The target, an FeS cluster biogenesis domain-containing protein from Lactobacillus: MSNSESVKMNVKAGAADKIKKSVKDGQVVLLSLNDGSNKYSNIAGSCAAGTRFQFVVLDQQDPDFSLRVENNAGLDLYTSPAEMQYLGNDLVVDEKNAAISLADDSGVIDAAMTVSENN

The starting antibody Fv: VH: QVQLVQSGAEVKKPGASVKVSCKASGYTSTSGPTHWVRQAPGQGLEWMGRIHPGGLFIKYAPRLQDRVTMTRDTSTSTVYMELSSLRSEDTAVYYCARTDKIYTDGSTRRQYWGQGTTVTVSS VL: DVVMTQSPLSLPVTLGQPASISCKSSQSIDDDDGFTFLNWFQQRPGQSPRRLIYKISNRDSGVPDRFSGSGSGTDFTLKISRVEAEDVGVYYCMQISELGLTFGQGTRLEIK

Predicted complex (target, then binder):
């Protein structure tokens, strides 16, 4: 087996509930940049857009997002090498101020993530 | 294996700026964010901010945010910290630090620190 | 902001004896699943800091098992089971908050 970076995420209960409302059986979830750098970006509609993260819900796995994200929420979750440039260790996804936040072992990365459904 | 090498000592006058570099060398693929931490003589550690390798998601300590800027140069694996409007209380040793990624083979994580850069601010 | 208060500030210890350093946060920083970003650092005289412990109780690579961390809520402890001469230095706790990272003021460990 190839030696790749380990990506682990602790999804807090409130955030897990919000994400799972958009996820049906058999669907895959991506941890993706929402910055215009990939096909899932939708930054045209955001006035506060800078670099953002989002969860993208798909019917099938995208081979460009091949890094599995181990998590405690039962999500079939993936990311890509491009995202890894902005992620430290020990990812935490929480609900704060009515928004989904992403943090790592260096603090909060994005305080206002979205969950989007592709299709 | 990974070494963080910082630029040399600097002597500055009040009101000037200083820019400290931190270059990663040796084998490395990806790393977490680069942090800057300073230590005034005889004092404790003060976190100044961090910048992720991609050059975005920069966070500055609130006390310093008006005067500190962090940038990077991916072609040289170098991160910079610039502090403007220097005062005598900015006299300190400035450190950079980074954390290795954890790998699927069970490699344990390690944190690396630069050797420190002494900045002296005196009239 | 979260304030981290260490005690004692100076800790003279006899070689081979245990040492214990306390770190108290101004507000609770742990969560229900134990993913709390509370770290411990060592700075030997004349050297750069070194991370010893991450997430309360996990030792960094190469850190001897005589170092251990524990705690929850607002109260955290670093223990050294048997102090060695190389353990002389200043020890810092650190927490992660939404505004960034905050160090405690440090505990100077000395051999008496």
């Amino acid at each position: 087996m190839s030696n790749s970076e380990s990506v682990k995420m602790n999804v807090k209960a409130g955030a897990a509930d919000k994400i799972k409302k958009s996820v049906k059986d058999g669907q895959v979830v991506l941890l993706s940049l929402n910055d215009g750098s990939n096909k899932y970006s939708n930054i045209a509609g955001s006035c506060a857009a800078g670099t953002r993260f989002q969860f993208v819900v798909l019917d099938q796995q995208d081979p460009d997002f091949s890094l599995r994200v181990e998590n405690n929420a039962g999500l079939d979750l993936y990311t890509s090498p491009a995202e890894m440039q902005y992620l430290g260790n020990d990812l935490v996804v929480d609900e704060k101020n009515a928004a989904i936040s992403l943090a790592d072992d260096s603090g909060v990365i994005d305080a206002a993530m979205t969950v989007s459904e592709n299709n | 294996q990974v070494q963080l090498v910082q630029s040399g000592a600097e002597v500055k006058k009040p009101g000037a700026s200083v820019k400290v570099s931190c270059k990663a060398s040796g084998y490395t693929s990806t790393s977490g964010p680069t942090h800057w931490v300073r230590q005034a003589p005889g004092q404790g550690l003060e976190w100044m901010g961090r910048i992720h390798p991609g050059g975005l998601f920069i966070k500055y300590a609130p006390r310093l945010q008006d005067r500190v800027t962090m940038t990077r140069d991916t072609s040289t694996s170098t991160v910079y910290m610039e502090l403007s409007s220097l005062r005598s209380e900015d006299t300190a040793v400035y450190y950079c630090a980074r954390t290795d990624k954890i790998y699927t083979d069970g490699s344990t994580r390690r944190q690396y620190w630069g050797q420190g850069t002494t900045v002296t601010v005196s009239s | 902001d979260v304030v981290m208060t260490q005690s004692p500030l100076s800790l003279p210890v006899t070689l081979g004896q245990p040492a214990s350093i306390s770190c108290k946060s101004s507000q609770s920083i742990d969560d229900d699943d134990g993913f709390t970003f509370l770290n411990w650092f060592q700075q030997r005289p004349g050297q750069s800091p070194r991370r010893l412990i991450y997430k309360i109780s996990n030792r960094d690579s190469g850190v001897p098992d005589r170092f251990s961390g524990s705690g929850s809520g607002t109260d955290f402890t670093l223990k050294i089971s048997r102090v060695e001469a190389e353990d002389v230095g200043v020890y810092y706790c650190m927490q992660i908050s939404e505004l960034g990272l905050t160090f405690g003021q440090g505990t100077r460990l000395e051999i008496k």

The site comprised the target's N-terminal segment, a short helix and loop from Met84 to Asp90, and the stretch from Asp104 to Ile109. Heavy-chain CDR-H2 covered a hydrophobic patch around target Tyr86, CDR-H3 followed the N-terminal segment, and the light chain faced target Asn10, Asp90 and Asp105. Residues were numbered sequentially along each chain, with no antibody scheme.

Every judgment about binding came from scoring the interface of a predicted structure, so neither structures nor outcomes were measured. Each mutant was built on and compared with the incumbent, the best design up to that point.

## Mutant 1: CDR-H3 and CDR-L1

Heavy-chain isoleucine 102 was changed to leucine, and light-chain phenylalanine 37 to methionine. The isoleucine had touched target Ser6 and Asn89, while the phenylalanine lay against target Asp90, Val92, Asp104 and Asp105.

Predicted affinity decreased. The leucine hydrogen-bonded to target Asn89 through its backbone but lost backbone pairing with target Ser6, and the methionine only grazed the surface the ring had covered. Either loss could have been responsible.

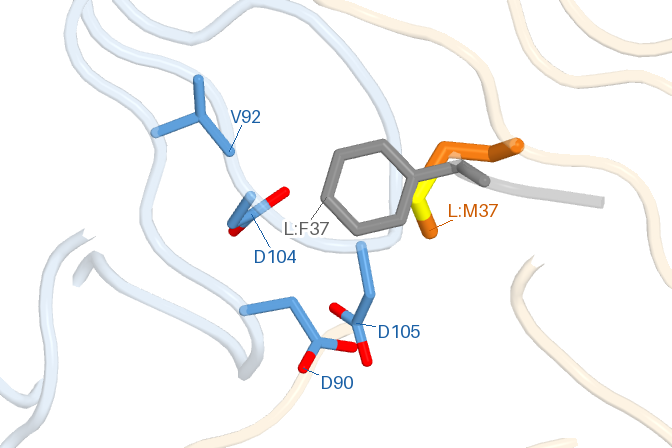
Light-chain phenylalanine 37 (gray) to methionine (orange), with target Asp90, Val92, Asp104 and Asp105 in blue. Each close-up shows one of several predicted models, with close polar atoms joined by dashes; the discussion ignores those that don't recur across predictions.

## Mutant 2: CDR-H1 and CDR-H2

Two heavy-chain mutations came together, proline 33 to asparagine and phenylalanine 57 to tyrosine. The proline had rested on target Ser106, and the phenylalanine on target Thr51, Phe53, Tyr86 and Ile109.

This mutant was far less likely to bind, by the model. It could not be placed reliably on the target, so no contacts were available to explain why.

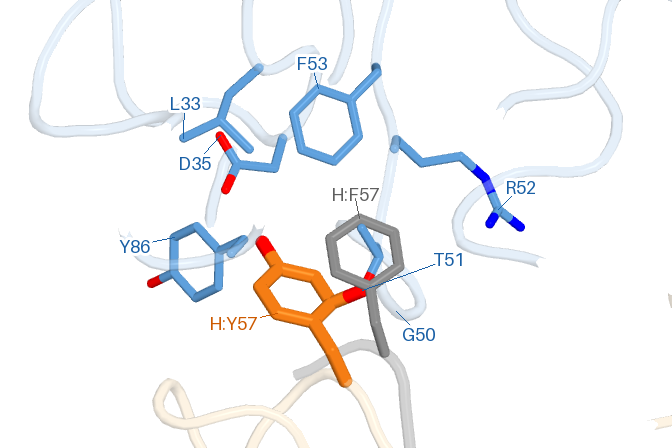
Heavy-chain phenylalanine 57 to tyrosine, near target Thr51, Phe53 and Tyr86.

## Mutant 3: CDR-L1

Light-chain phenylalanine 35, which had only brushed target Asn10, was mutated to tyrosine.

The mutation was predicted to strengthen binding, and this mutant became the incumbent. The tyrosine settled against target Asn10, Asp90 and Val92. A ring tipped with a hydroxyl probably suited this partly polar surface better than a purely hydrophobic one.

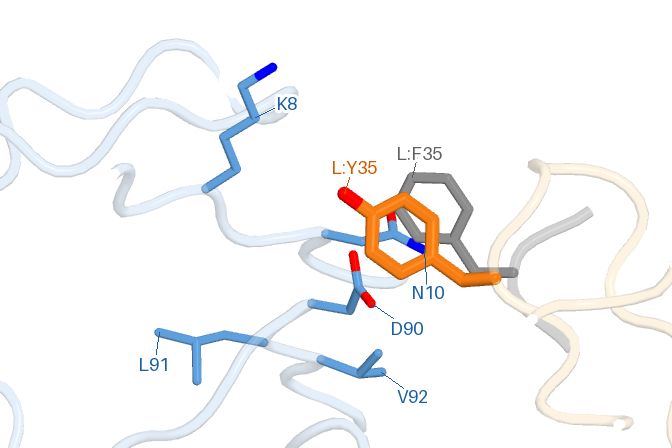
Light-chain phenylalanine 35 to tyrosine, beside target Asn10, Asp90 and Val92.

## Mutant 4: CDR-L1

The next mutation was light-chain aspartate 33 to glutamate. The aspartate had formed a hydrogen bond with target Asn10 and a salt bridge with target Lys12.

Predicted affinity decreased sharply. Glutamate kept neither interaction and merely skimmed target Asn10 and Asn72. Since the charge was unchanged, the extra methylene probably carried the carboxylate out of position.

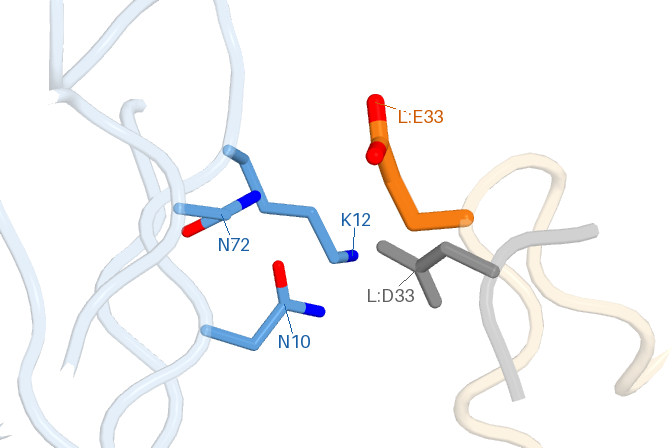
Light-chain aspartate 33 to glutamate, with target Asn10, Lys12 and Asn72.

## Mutant 5: CDR-H1

Heavy-chain proline 33, still resting on target Ser106, was changed to serine.

This was predicted to weaken binding greatly. The serine hardly reached target Ser106, and heavy-chain Gly54 lost its backbone hydrogen bonds to target Gln85 and Tyr86. Proline's rigid ring may have helped hold the neighboring loops in shape.

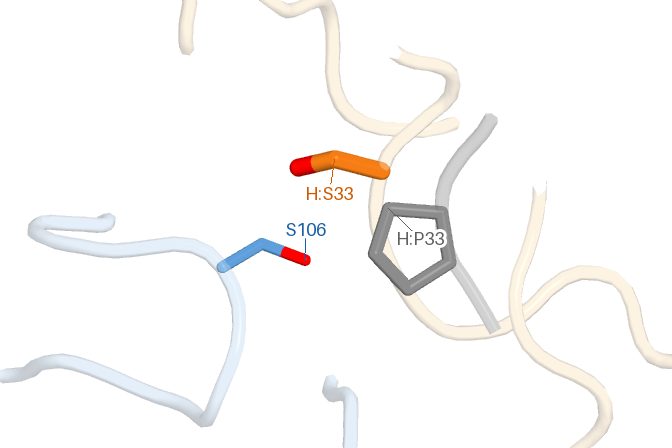
Heavy-chain proline 33 to serine, next to target Ser106.

## Mutant 6: CDR-H2 and CDR-H3

In the heavy chain, phenylalanine 57 went to tyrosine and arginine 109 to serine. The phenylalanine had sat among target Leu33, Thr51, Phe53, Tyr86 and Ile109. The arginine had touched target Asn89 and formed salt bridges with target Asp90 and Asp105.

By the model, binding became much less likely, and no dependable arrangement of the complex emerged. A hydroxyl in a hydrophobic patch and the removal of a paired charge were both plausible causes.

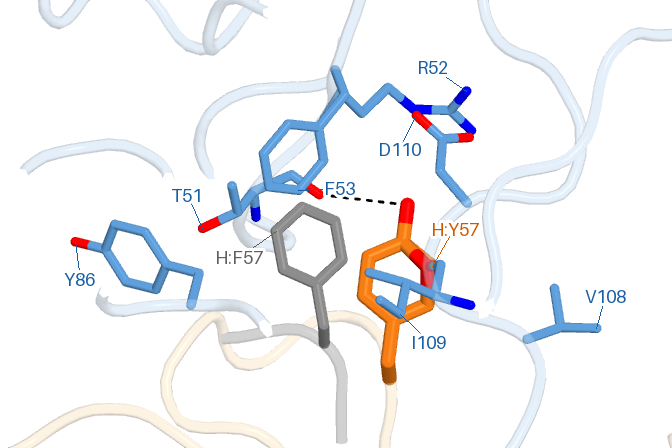
Heavy-chain phenylalanine 57 to tyrosine, with target Phe53, Tyr86 and Ile109.

## Mutant 7: CDR-H2 and CDR-L1

Heavy-chain phenylalanine 57 to tryptophan was combined with light-chain aspartate 33 to serine. The phenylalanine had occupied the hydrophobic patch, and the aspartate had held target Asn10 and Lys12.

A large decrease in predicted affinity followed, with the antibody's placement left uncertain. Tryptophan may have been too bulky, and serine could not form a salt bridge, but their effects were not separated.

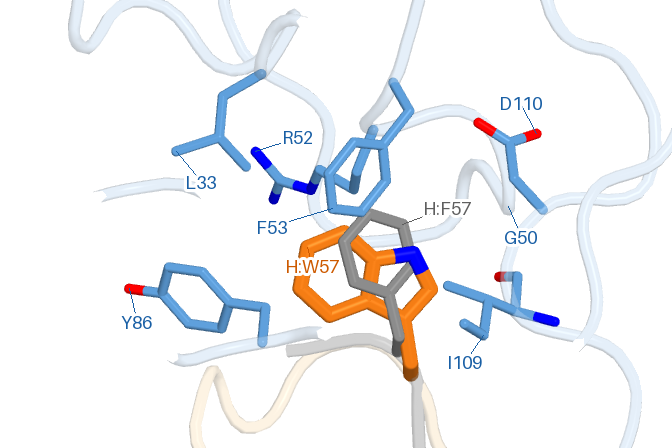
Heavy-chain phenylalanine 57 to tryptophan, near target Leu33, Phe53, Tyr86 and Ile109.

## Mutant 8: CDR-H2 and CDR-L1

Heavy-chain glycine 54 was mutated to histidine, and light-chain tyrosine 35 back to phenylalanine. The glycine's backbone had bonded to target Gln85 and Tyr86, while the tyrosine covered target Asn10, Asp90 and Val92.

The pair was predicted to weaken binding substantially. Histidine leaned on target Gln85 without the backbone bonds, and phenylalanine lost target Asp90. Besides the reversal of an earlier gain, a side chain at heavy-chain position 54 may have hindered the backbone's close approach.

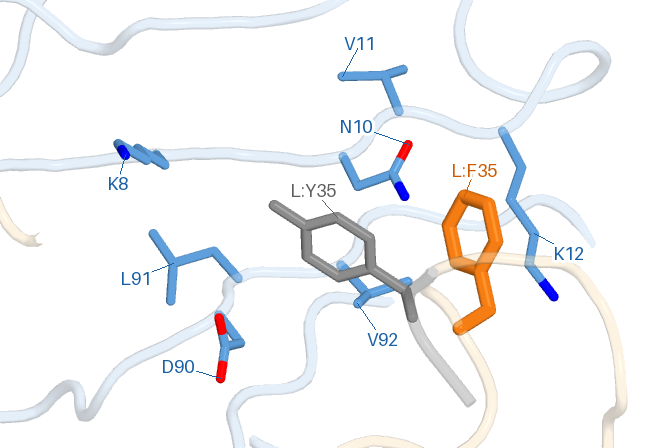
Light-chain tyrosine 35 to phenylalanine, beside target Asn10, Asp90 and Val92.

## Mutant 9: CDR-H2

Heavy-chain glycine 54 and phenylalanine 57 were each changed to leucine. The first had hydrogen-bonded to the target's short helix, and the second had filled the adjoining hydrophobic patch.

The model rated this mutant far less likely to bind. Heavy-chain Leu54 touched target Tyr86 but, like histidine, lacked the backbone bonds. Heavy-chain Leu57 kept only target Thr51 and Ile109, suggesting that it could not span the patch as the ring had.

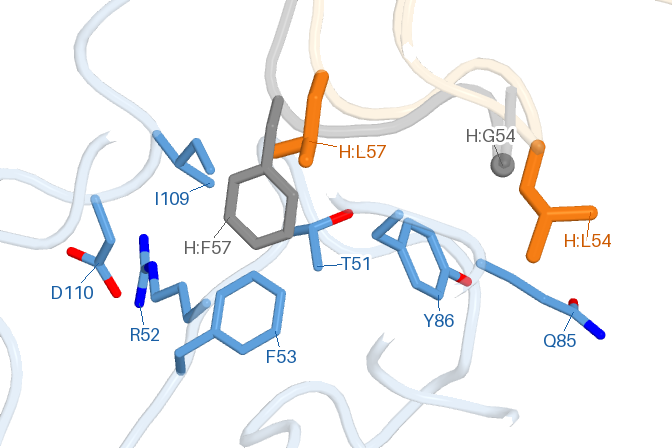
Heavy-chain glycine 54 and phenylalanine 57 to leucine, with target Thr51, Gln85, Tyr86 and Ile109.

## Mutant 10: CDR-H2 and CDR-L1

Here heavy-chain phenylalanine 57 to leucine, in the hydrophobic patch, accompanied light-chain aspartate 31 to lysine. The aspartate had formed a salt bridge with target Lys12.

Predicted affinity fell steeply. The leucine reached only target Tyr86 and Ile109, and the new lysine found no lasting partner. Thinner packing and repulsion from target Lys12 could both have contributed.

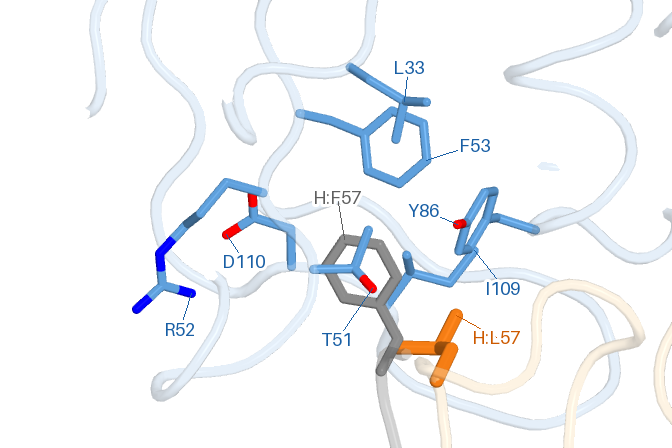
Heavy-chain phenylalanine 57 to leucine, near target Phe53, Tyr86 and Ile109.

## Mutant 11: CDR-H3 and CDR-L3

Heavy-chain tyrosine 103 and light-chain leucine 101 were both mutated to phenylalanine. The tyrosine had lain along target Ser4 and Glu5, and the leucine had scarcely met target Ser106.

Binding was predicted to weaken markedly. Heavy-chain Phe103 kept the same partners and light-chain Phe101 pressed against target Ser106. However, heavy-chain Arg50 lost a hydrogen bond to that serine, and heavy-chain Gly54 lost its bond to target Gln85. The larger light-chain residue may have displaced its neighbors.

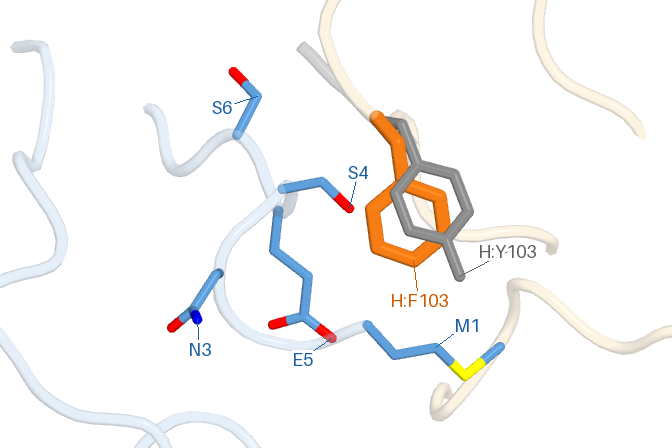
Heavy-chain tyrosine 103 to phenylalanine, alongside target Ser4 and Glu5.

## Mutant 12: CDR-H3

This mutant took heavy-chain lysine 101 to valine and tyrosine 103 to leucine. The lysine had paired with target Glu5 and hydrogen-bonded to the backbone of target Met84 and Leu87. The tyrosine had touched target Ser4 and Glu5.

Predicted affinity increased, and both mutations were carried forward. Valine sat on target Gly88, while leucine contacted target Glu5, Ser6, Val7 and Leu67 and paired backbones with that serine. Heavy-chain Asp105 gained a salt bridge to target Lys8, though it also approached the like-charged target Glu70. Together, the smaller hydrophobic residues apparently let the loop fit closely enough to offset the lysine's lost bonds.

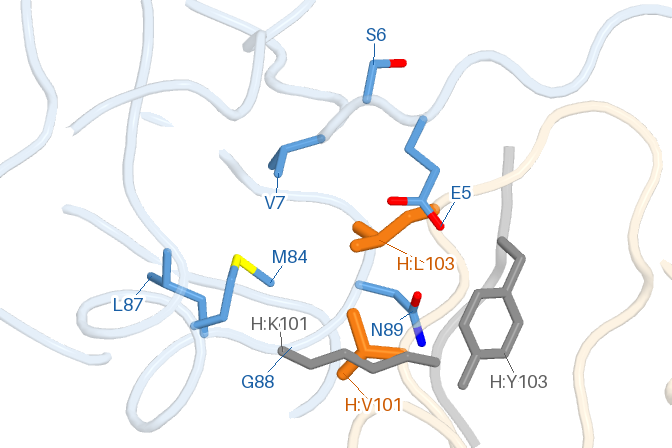
Heavy-chain lysine 101 to valine and tyrosine 103 to leucine, with target Glu5, Ser6, Val7 and Gly88.

## Mutant 13: CDR-H2

Heavy-chain proline 53, in faint contact with target Gln85, was changed to glutamine.

The mutant was less likely to bind than the incumbent, by the model. The new residue lay against target Gln85 and bonded to its backbone, but heavy-chain Pro33 and Arg50 lost contacts with target Ser106. A looser loop may have cost more than the local gain was worth.

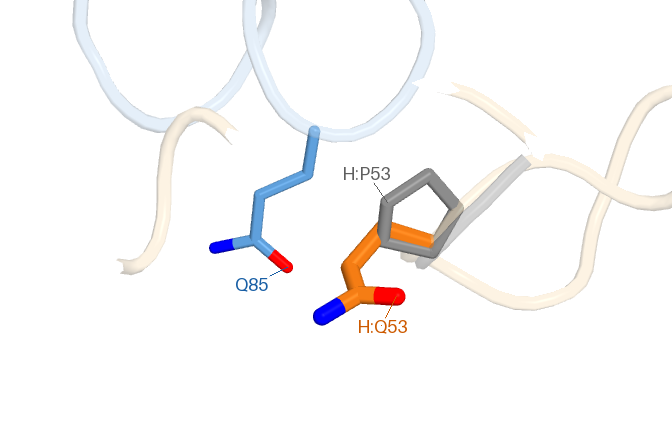
Heavy-chain proline 53 to glutamine, next to target Gln85.

## Mutant 14: CDR-H3 and CDR-L1

Heavy-chain arginine 109 went to isoleucine, and light-chain tyrosine 35 to lysine. The arginine had bridged target Asp90 and Asp105, and the tyrosine by then rested only on target Asn10.

Predicted affinity dropped a long way, and the model gave no trustworthy structure to inspect. As in mutant 6, removing the arginine's charge was a possible cause, but a second mutation again obscured its share.

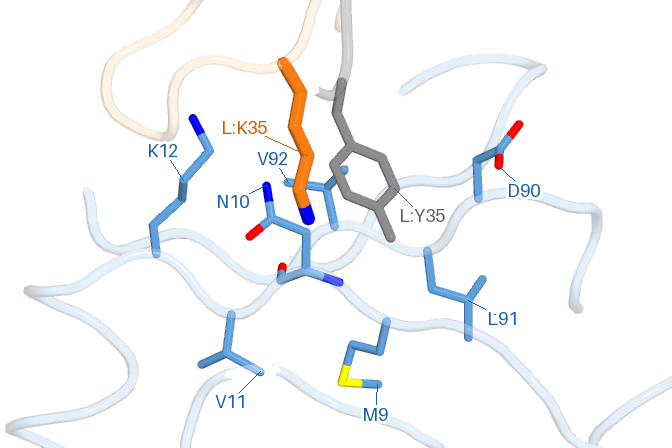
Light-chain tyrosine 35 to lysine, overlaid on the incumbent's pose near target Asn10, Lys12 and Asp90.

## Mutant 15: CDR-H2

Heavy-chain histidine 52 to tyrosine was paired with heavy-chain leucine 56 to arginine. The histidine had contacted target Tyr86, Leu87 and Ile109 and hydrogen-bonded to target Asp104. The leucine had touched target Thr51 and Tyr86.

The model found this mutant more likely to bind, making it the incumbent. Tyrosine kept the histidine's interactions and added packing against target Asp104. Arginine formed a salt bridge with target Asp35 and a hydrogen bond with target Tyr86. Fuller packing, the new charge pair or both could explain the gain.

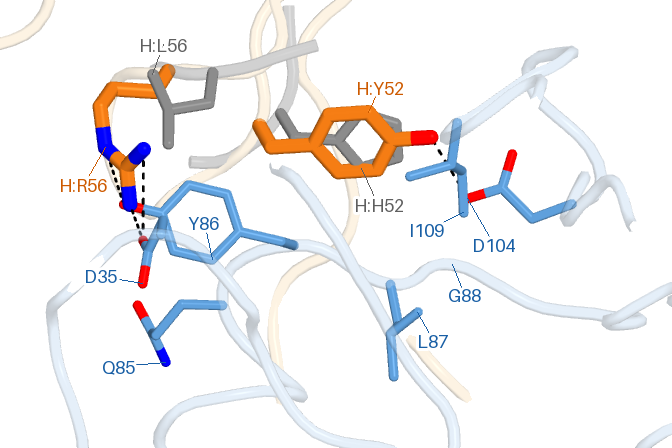
Heavy-chain histidine 52 to tyrosine and leucine 56 to arginine, with target Asp35, Tyr86 and Asp104.

## Mutant 16: CDR-H2

In the heavy chain, tyrosine 52 was changed to arginine and arginine 56 to glycine. The former had engaged target Tyr86, Leu87, Asp104 and Ile109, and the latter target Asp35 and Tyr86.

These mutations were predicted to weaken binding. Heavy-chain Arg52 formed a salt bridge with target Asp104 but lost target Leu87, and glycine gave up the bonds to target Asp35 and Tyr86. The new charge pair seemingly did not cover the losses.

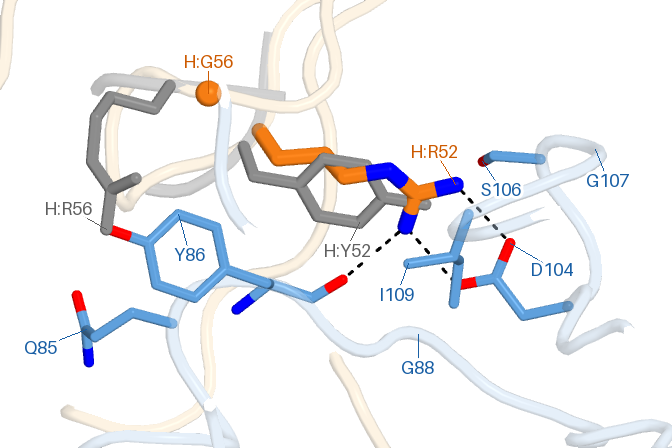
Heavy-chain tyrosine 52 to arginine and arginine 56 to glycine, near target Tyr86, Asp104 and Ile109.

## Mutant 17: CDR-H2

Heavy-chain tyrosine 52 to arginine was then tested alone, replacing the ring that lay between target Tyr86, Leu87, Asp104 and Ile109.

Predicted affinity decreased greatly. Arginine again paired with target Asp104, but heavy-chain Gly54 lost its backbone bonds and heavy-chain Phe57 lost target Leu33, suggesting a shifted loop. Glycine at heavy-chain position 56 may have eased crowding or repulsion in the previous mutant, though the contacts did not establish this.

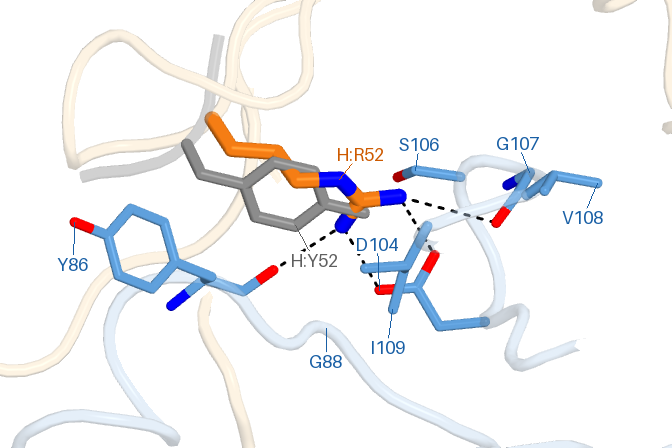
Heavy-chain tyrosine 52 to arginine, with target Tyr86, Asp104 and Gly107.

## What the predictions favored

The best design was mutant 15: VH: QVQLVQSGAEVKKPGASVKVSCKASGYTSTSGPTHWVRQAPGQGLEWMGRIYPGGRFIKYAPRLQDRVTMTRDTSTSTVYMELSSLRSEDTAVYYCARTDVILTDGSTRRQYWGQGTTVTVSS VL: DVVMTQSPLSLPVTLGQPASISCKSSQSIDDDDGYTFLNWFQQRPGQSPRRLIYKISNRDSGVPDRFSGSGSGTDFTLKISRVEAEDVGVYYCMQISELGLTFGQGTRLEIK

It carried light-chain Tyr35 and heavy-chain Tyr52, Arg56, Val101 and Leu103. Its interface was confidently modelled, and its predicted affinity was far above that of the starting antibody.

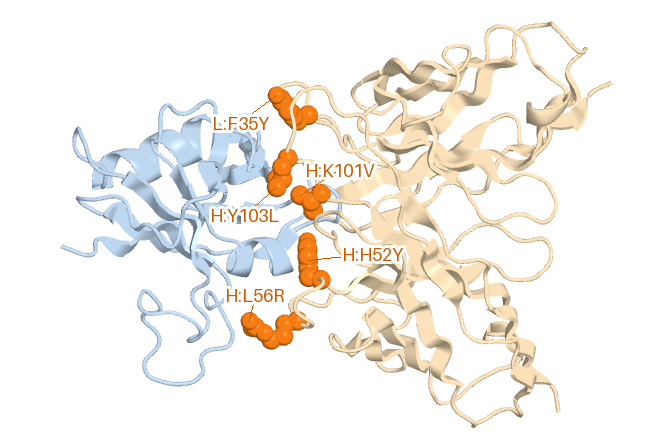
The final complex, with the target pale blue, the antibody pale orange and the mutated side chains as orange spheres.

Around target Tyr86, the predictions favored heavy-chain aromatics, Tyr52 and Phe57, with Gly54 bonding to the helix and Arg56 reaching target Asp35. In CDR-H3, they preferred the aliphatic pair Val101 and Leu103, against target Gly88 and the N-terminal segment. In the light chain, they favored the rings of Tyr35 by target Asn10 and Phe37 over target Val92. Complementary charges completed the interface, with heavy-chain Arg109 at target Asp90 and Asp105, and a CDR-L1 aspartate at target Lys12.

The clearest changes to avoid, each tested alone, were heavy-chain proline 33 to serine, proline 53 to glutamine and tyrosine 52 to arginine, along with light-chain aspartate 33 to glutamate. Every mutant that replaced heavy-chain Gly54, Phe57 or Arg109 was also predicted to bind far more weakly, although each carried a second mutation. Overall, the predictions favored added contacts that left the CDR-H2 backbone seated on the target's helix.